# Reshaping a minibinder against D-aminoacyl-tRNA deacylase

Target, bacterial D-aminoacyl-tRNA deacylase: MRAVVQRVIDARVDVDGQTVGAIERGLLVYLGVGRGDMEEDVRFIADKLMGLRVYPDDQGRMNLSLCDTGGGVLLISQFTLFGDCRKGRRPSFDAVADPETAEALYERCADLLRQAGLTVAAGRFAAHMHVTATNDGPVTLLLDSRQKRGGEPFQS

Starting minibinder, 63 residues: MKVELTFDRKTGEVKVKFDDGFEITEKAANKETFEETLKQMLEIAQLLAGLDDEDSVTVTYKD

Backbone model:
Amino acid sequence: MRAVVQRVIDARVDVDGQTVGAIERGLLVYLGVGRGDMEEDVRFIADKLMGLRVYPDDQGRMNLSLCDTGGGVLLISQFTLFGDCRKGRRPSFDAVADPETAEALYERCADLLRQAGLTVAAGRFAAHMHVTATNDGPVTLLLDSRQKRGGEPFQS
Amino acid sequence: MKVELTFDRKTGEVKVKFDDGFEITEKAANKETFEETLKQMLEIAQLLAGLDDEDSVTVTYKD
């Protein structure tokens, strides 16, 4: 499971000109669910999102997490994070999970974050989304649950 | 997948349009971060598009 994480002052997602999710200060997260991802992968991503030290303490050091600051998460499903163009000009999505599995694990990620007491806004799974945000930094991070298990997202 | 990136130099707004209809509009918090915001948004656009050497992000600047 992969995530692109951005620190934001605000973020929202619109579908068909209507806002379906919004946060103020927090993390904007693009989540990609890969073939073979399981509960363990979503727990890794959720635990990282809760514990990443991306907020400054009293001395300006990045020592505070999202849970320490009480910010929100805007969670966006983005299957293209498992896009693969290794051999062709055309991305291959063979590493992407089934839509049903991807939706279930995406919702599971949101549930884990909410169980931790975080405010979680979500996009609409498989919709054409327009994401709008104000950067806080900017700070951008990449998470990959398969690197934790020794799995590589590449083939050569 | 083709990706169009537009950067407004006056406002620090970066707009990314993917050819599947997905769109991102992000704004730099302040003028001092405009260039770093653009740099990170270009990297995000490439990651989300699954680009290789032959796919391109088309960058347009607005004054």

The site centered on an exposed target strand, M129 to N135, which paired with the binder's third strand through backbone hydrogen bonds. Beside it, binder F22 rested on target Y30, I76, Q78, M129 and V131, while the binder's helix ran from target P138 toward L81.

All structures and outcomes here were computed, and none was measured. Each variant was built on the best design so far, called the template, and every swap refers to the binder.

## The paired strand

The first variant was D20L+I24M+E26D. The D20 backbone had hydrogen-bonded to target H128, I24 had leaned on target Y30, and E26 had bonded to target Q6 and N135 while touching A133. Against the template, predicted binding came out worse. M24 and D26 kept most of their partners, but the H128 bond and A133 packing disappeared, and either loss may have mattered.

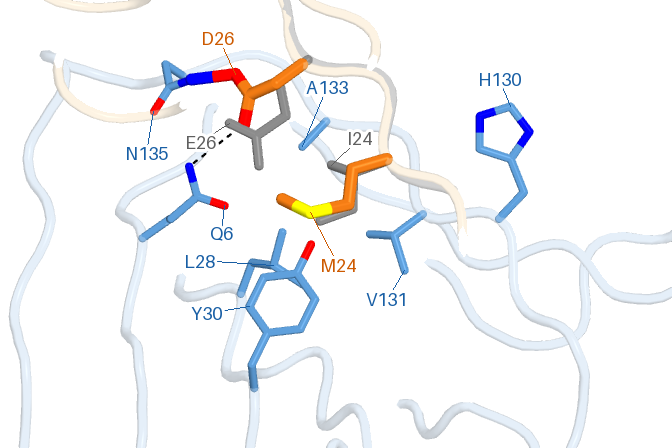
E26D and I24M near target Q6, Y30, A133 and N135, with old side chains gray, new ones orange and target residues blue. Throughout, dashed lines are the polar contacts of just the one model drawn; the text follows the consensus of the predictions, so the two can differ.

In E23L+T25D+A29E, the old E23 and T25 had paired with the target strand and contacted its H130, while A29 had grazed target I9 and N135. Predicted binding strength was far lower than the template's. The binder could no longer be placed reliably. Aspartate forms strands poorly, so D25 may have undermined the pairing, though the other swaps could share the blame.

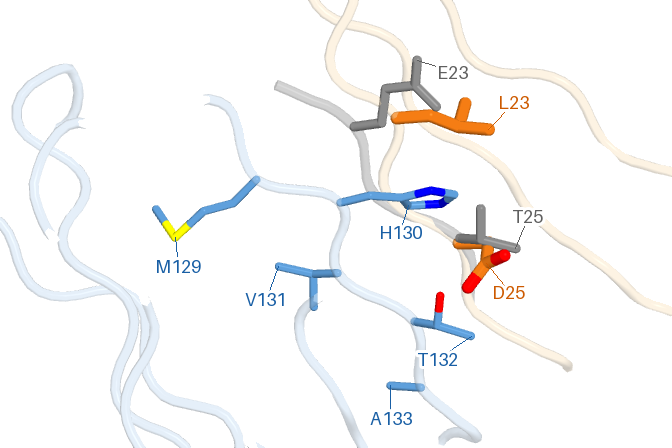
T25D and E23L beside target M129 to A133, with the variant laid onto the earlier pose.

T25H+D52M replaced the threonine bonded to target H130 and a loop aspartate resting on target C85. It made computed binding essentially no different. H25 lost the side-chain bond but kept the backbone pairing, and M52 still met C85, suggesting that the H130 bond was dispensable.

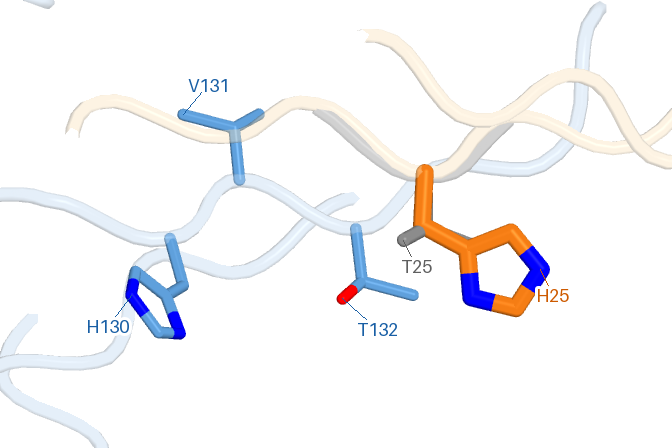
T25H beside target H130, V131 and T132.

T25E+A29V changed that threonine again, along with the alanine near target I9. Built into the template, the pair preserved predicted binding. V29 settled against I9, and E25 kept only the backbone bonds, so a negative charge at position 25 seemed tolerable in itself.

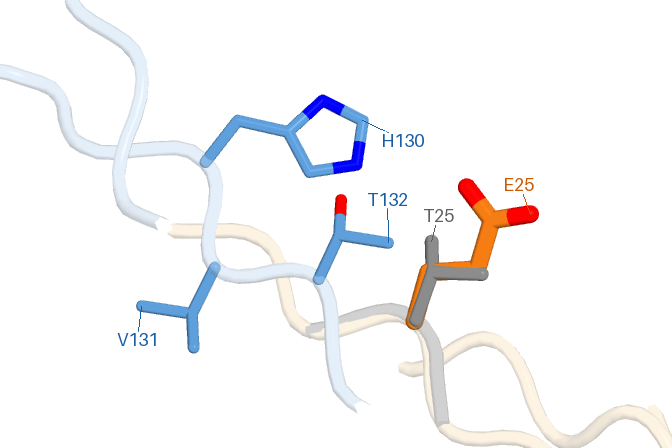
T25E beside target H130, V131 and T132.

I24T+E26M altered the isoleucine on target Y30 and the glutamate bonded to target Q6 and N135. Carrying both, the binder was expected to bind like the template. T24 hydrogen-bonded to Y30, while M26 lay along target A133, T134 and N135. These opposite trades between packing and polar contact may have been neutral, or may have cancelled.

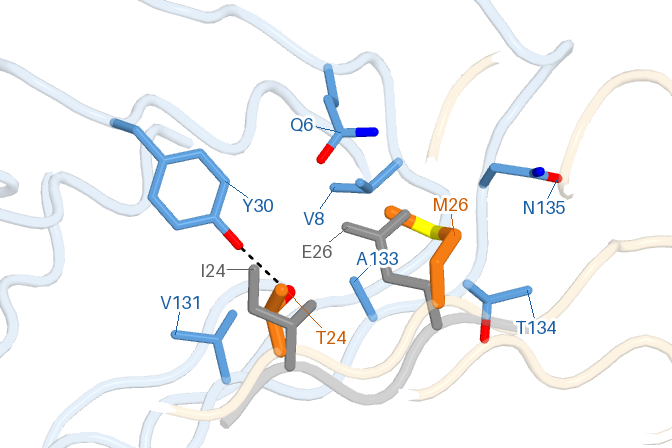
E26M and I24T near target Q6, Y30 and A133 to N135.

I24F+D55M revisited the Y30 contact and replaced an aspartate that had skimmed target C85 and R89. The computed result was far worse, leaving the starting design as template. F24 met target V131 instead of Y30, binder F22 lost target Q78, and M55 found no lasting partner. The bulky ring plausibly crowded a space that accepted isoleucine or threonine.

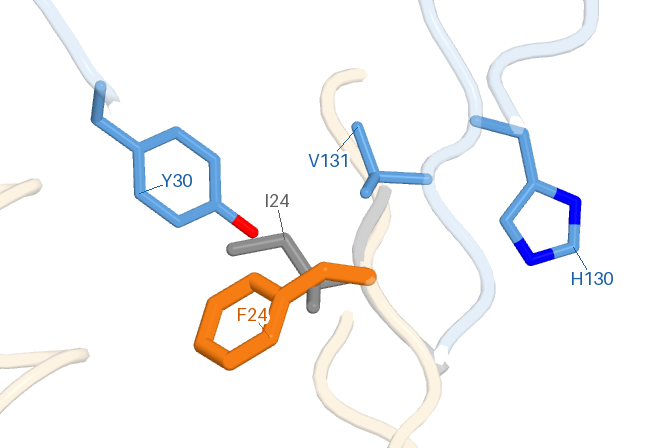
I24F among target Y30, H130 and V131.

## The helix and its neighbors

K15H+L47E+D52E changed a lysine with no stable target contact, a leucine brushing target V4, T80 and L81, and the aspartate on target C85. Predicted binding strength rose, and this variant became the template. H15 grazed target H130, E47 packed against V4, and E52 reached target R86. The glutamates may have suited nearby positive charges, since later models showed E47 in a salt bridge with target R2.

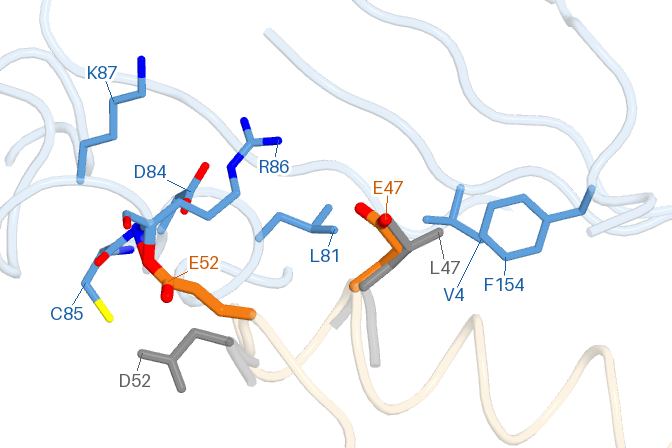
L47E and D52E near target V4, L81, C85 and R86.

In E26M+I44V, the outgoing glutamate had contacted target Q6 and N135, and the isoleucine target Q6, T140 and F154. The pair made modelled binding stronger and was carried forward. M26 again lay along target A133 to N135, while V44 met target V4 and F154. Methionine's flexible, nonpolar chain seemed to fit the strand, but E26M had brought no gain alongside I24T, so the credit could not be assigned to it alone.

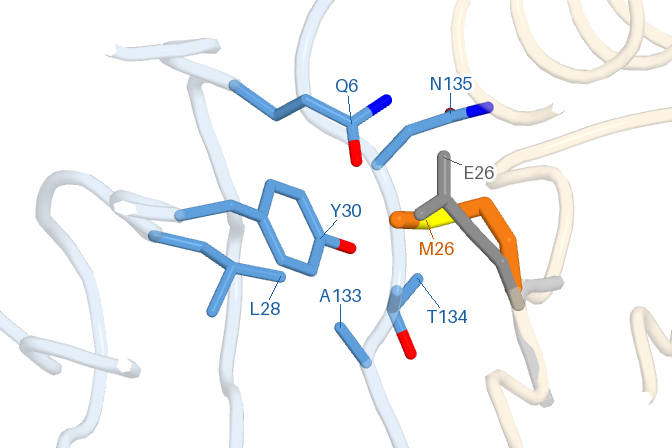
E26M near target Q6, A133, T134 and N135.

T6V+E36A+M41E involved a threonine off the interface, a glutamate on target P138 and a methionine just reaching target Q6. Introduced together, the swaps left predicted binding about level and were not kept. V6 stayed out of contact, A36 still touched P138, and E41 hydrogen-bonded to Q6. That bond perhaps only repaid the cost of stripping water from a carboxylate.

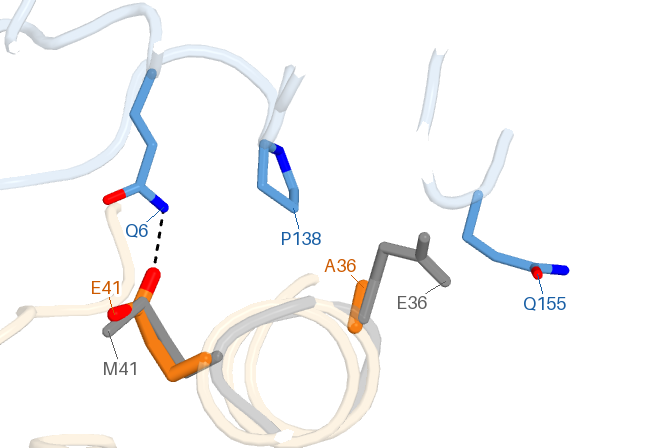
E36A and M41E near target Q6 and P138.

Next came A29P+A49E+G50A. A29 had lightly touched target I9, T134 and N135, A49 had grazed target L81 and R90, and the G50 backbone had bonded to R90. With these swaps, the binder was predicted to bind far worse. None of the new residues held a contact, and binder E47 lost its bridge to target R2. Adding proline or removing glycine restricts the backbone, which may have distorted the loops flanking the helix.

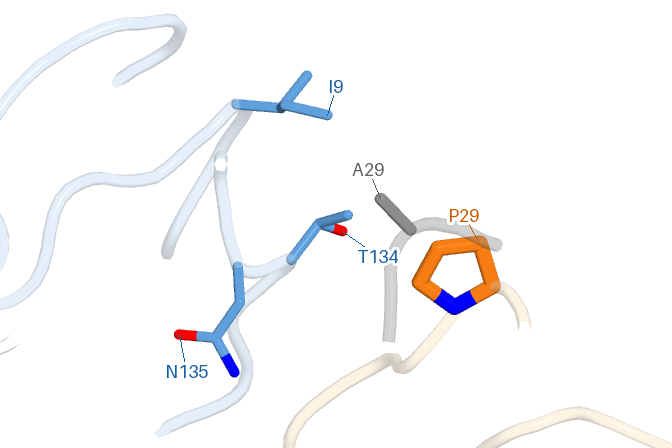
A29P near target I9, T134 and N135.

M26Y+E36Y put aromatic rings where methionine had lined target A133 to N135 and glutamate had met target P138. The prediction was worse than for the template. Y26 hydrogen-bonded to target Q6 but left T134. Y36 stayed on P138, while binder Q40 lost its bond to that proline's backbone. The added bulk may have nudged the helix out of place.

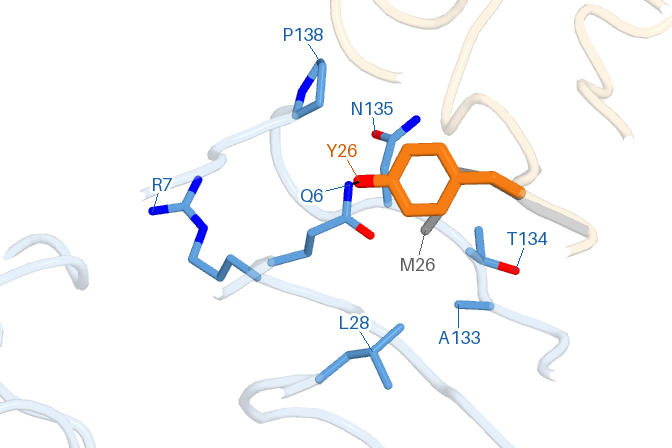
M26Y near target Q6, A133, T134 and N135.

E36A+K39R+E43R changed helix residues that had, respectively, touched target P138, grazed S156 and rested on F154. Binding was predicted to be stronger, making this the template. A36 and R43 kept the same partners, R39 had no steady one, and binder E52 gained a bond to the backbone of target K87. These contacts hardly explained the gain, though a less acidic helix may have helped.

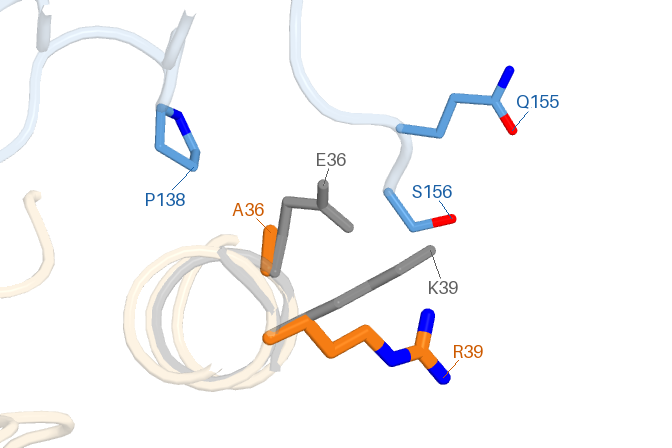
E36A and K39R near target P138, Q155 and S156.

## Across the strand and helix faces

E23T+A36V placed branched side chains at a paired strand position touching target H130 and at the helix contact with target P138. This made no real difference to predicted binding, and the template stayed. T23 kept the pairing and hydrogen-bonded to H130, while V36 added target S156. Binder T25 and Q40 lost their bonds to H130 and P138, so gains and losses probably balanced.

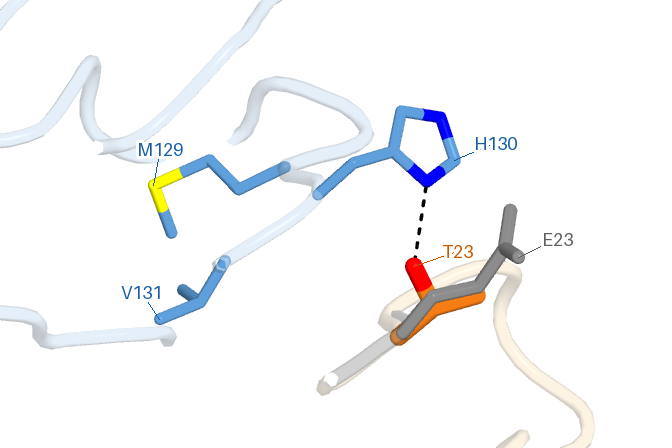
E23T beside target M129, H130 and V131.

In F18I+T33I+R39S, F18 had packed against target L81 and T33 against target P138, while R39 had lacked a partner. Applied to the template, the swaps loosened computed binding. I33 retained P138 and S39 remained free, but neither I18 nor binder F22 held L81. The F18 ring may have supported that hydrophobic cluster.

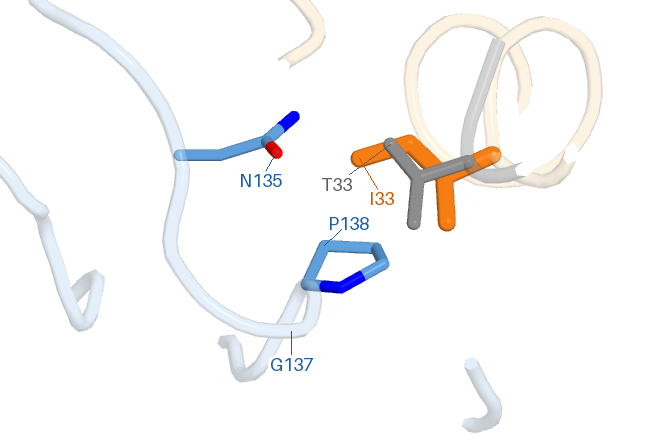
T33I near target N135, G137 and P138.

E23S+K27L+Q40L changed both ends of the strand pairing, at target M129 and V131 and at A133 and N135, plus the glutamine bonded to target P138 and T140. This binder was expected to bind far worse than the template. Its pose shifted, S23 and L27 came away, and L40 met target V139. Leucine cannot reproduce glutamine's side-chain hydrogen bonds, so the helix probably lost an anchor, although the strand swaps may have mattered as much.

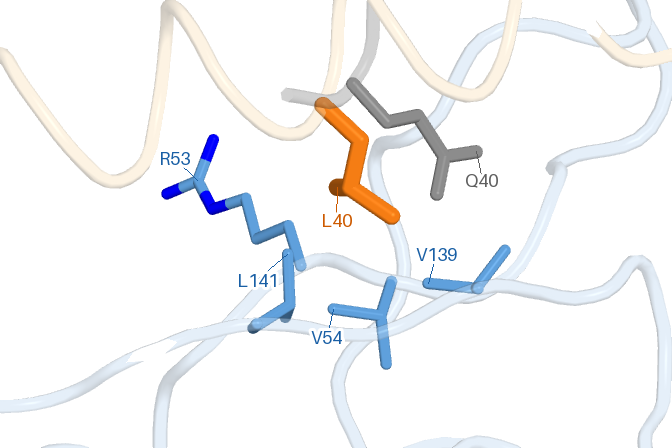
Q40L near target V139 and L141, with the old binder laid onto the new pose.

D20N+V44F+E52Y replaced the aspartate bonded to target T80 and H128, the valine on target V4, and the glutamate against target R86 and K87. Modelled binding came out worse. N20 lost T80, and Y52 moved to target C85, P91 and F93. F44 reached target Y30 while binder L48 lost both Y30 and target F82, suggesting that the ring displaced existing packing.

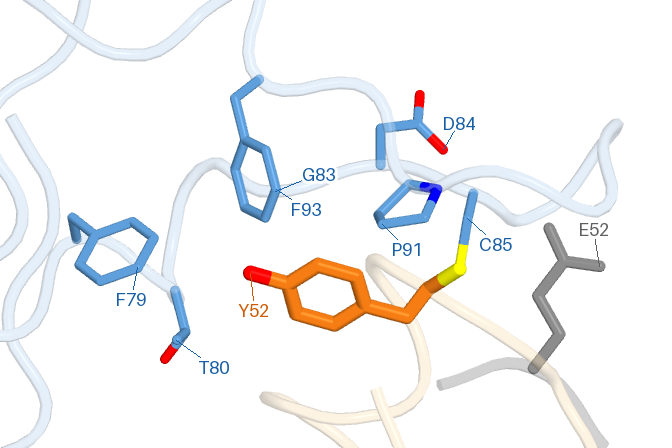
E52Y near target C85, P91 and F93, with the old binder laid onto the new pose.

## The whole interface

The best design carried K15H+E26M+E36A+K39R+E43R+I44V+L47E+D52E. It was predicted to bind far better than the start, with a confidently modelled interface.

Its sequence: MKVELTFDRKTGEVHVKFDDGFEITMKAANKETFEATLRQMLRVAQELAGLEDEDSVTVTYKD

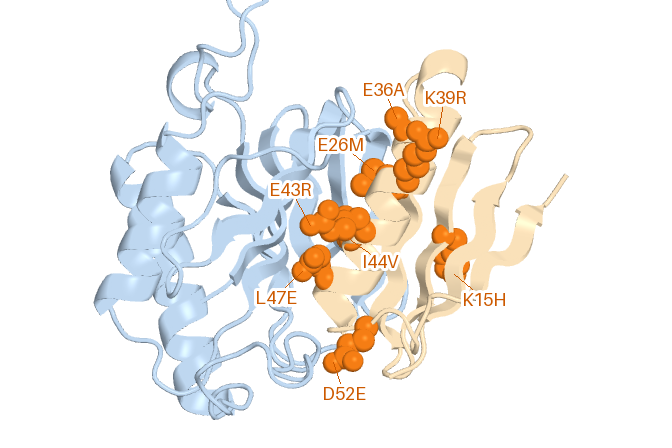
The final complex, with the target pale blue, the binder pale orange and side chains differing from the start as orange spheres.

The predictions favored a binder whose residues 23, 25 and 27 paired by backbone with target M129 to N135, with some freedom of side chain at 23 and 25. Around that strand they favored nonpolar packing: F18 and F22 on target L81, the medium-sized I24 and L48 on target Y30, M26 along the target strand, and a compact V44 on target V4. Polar contacts completed the fit, with the Q40 amide bonded to target P138 and T140, E47 facing target R2, and E52 beside target R86 and K87.

Because swaps always came in groups, the warnings remain inferences. The predictions went against designs with aromatic rings at binder positions 24, 26, 44 or 52, aspartate at 25, stiffened loops at 29 and 50, or the loss of F18, D20, K27 or Q40.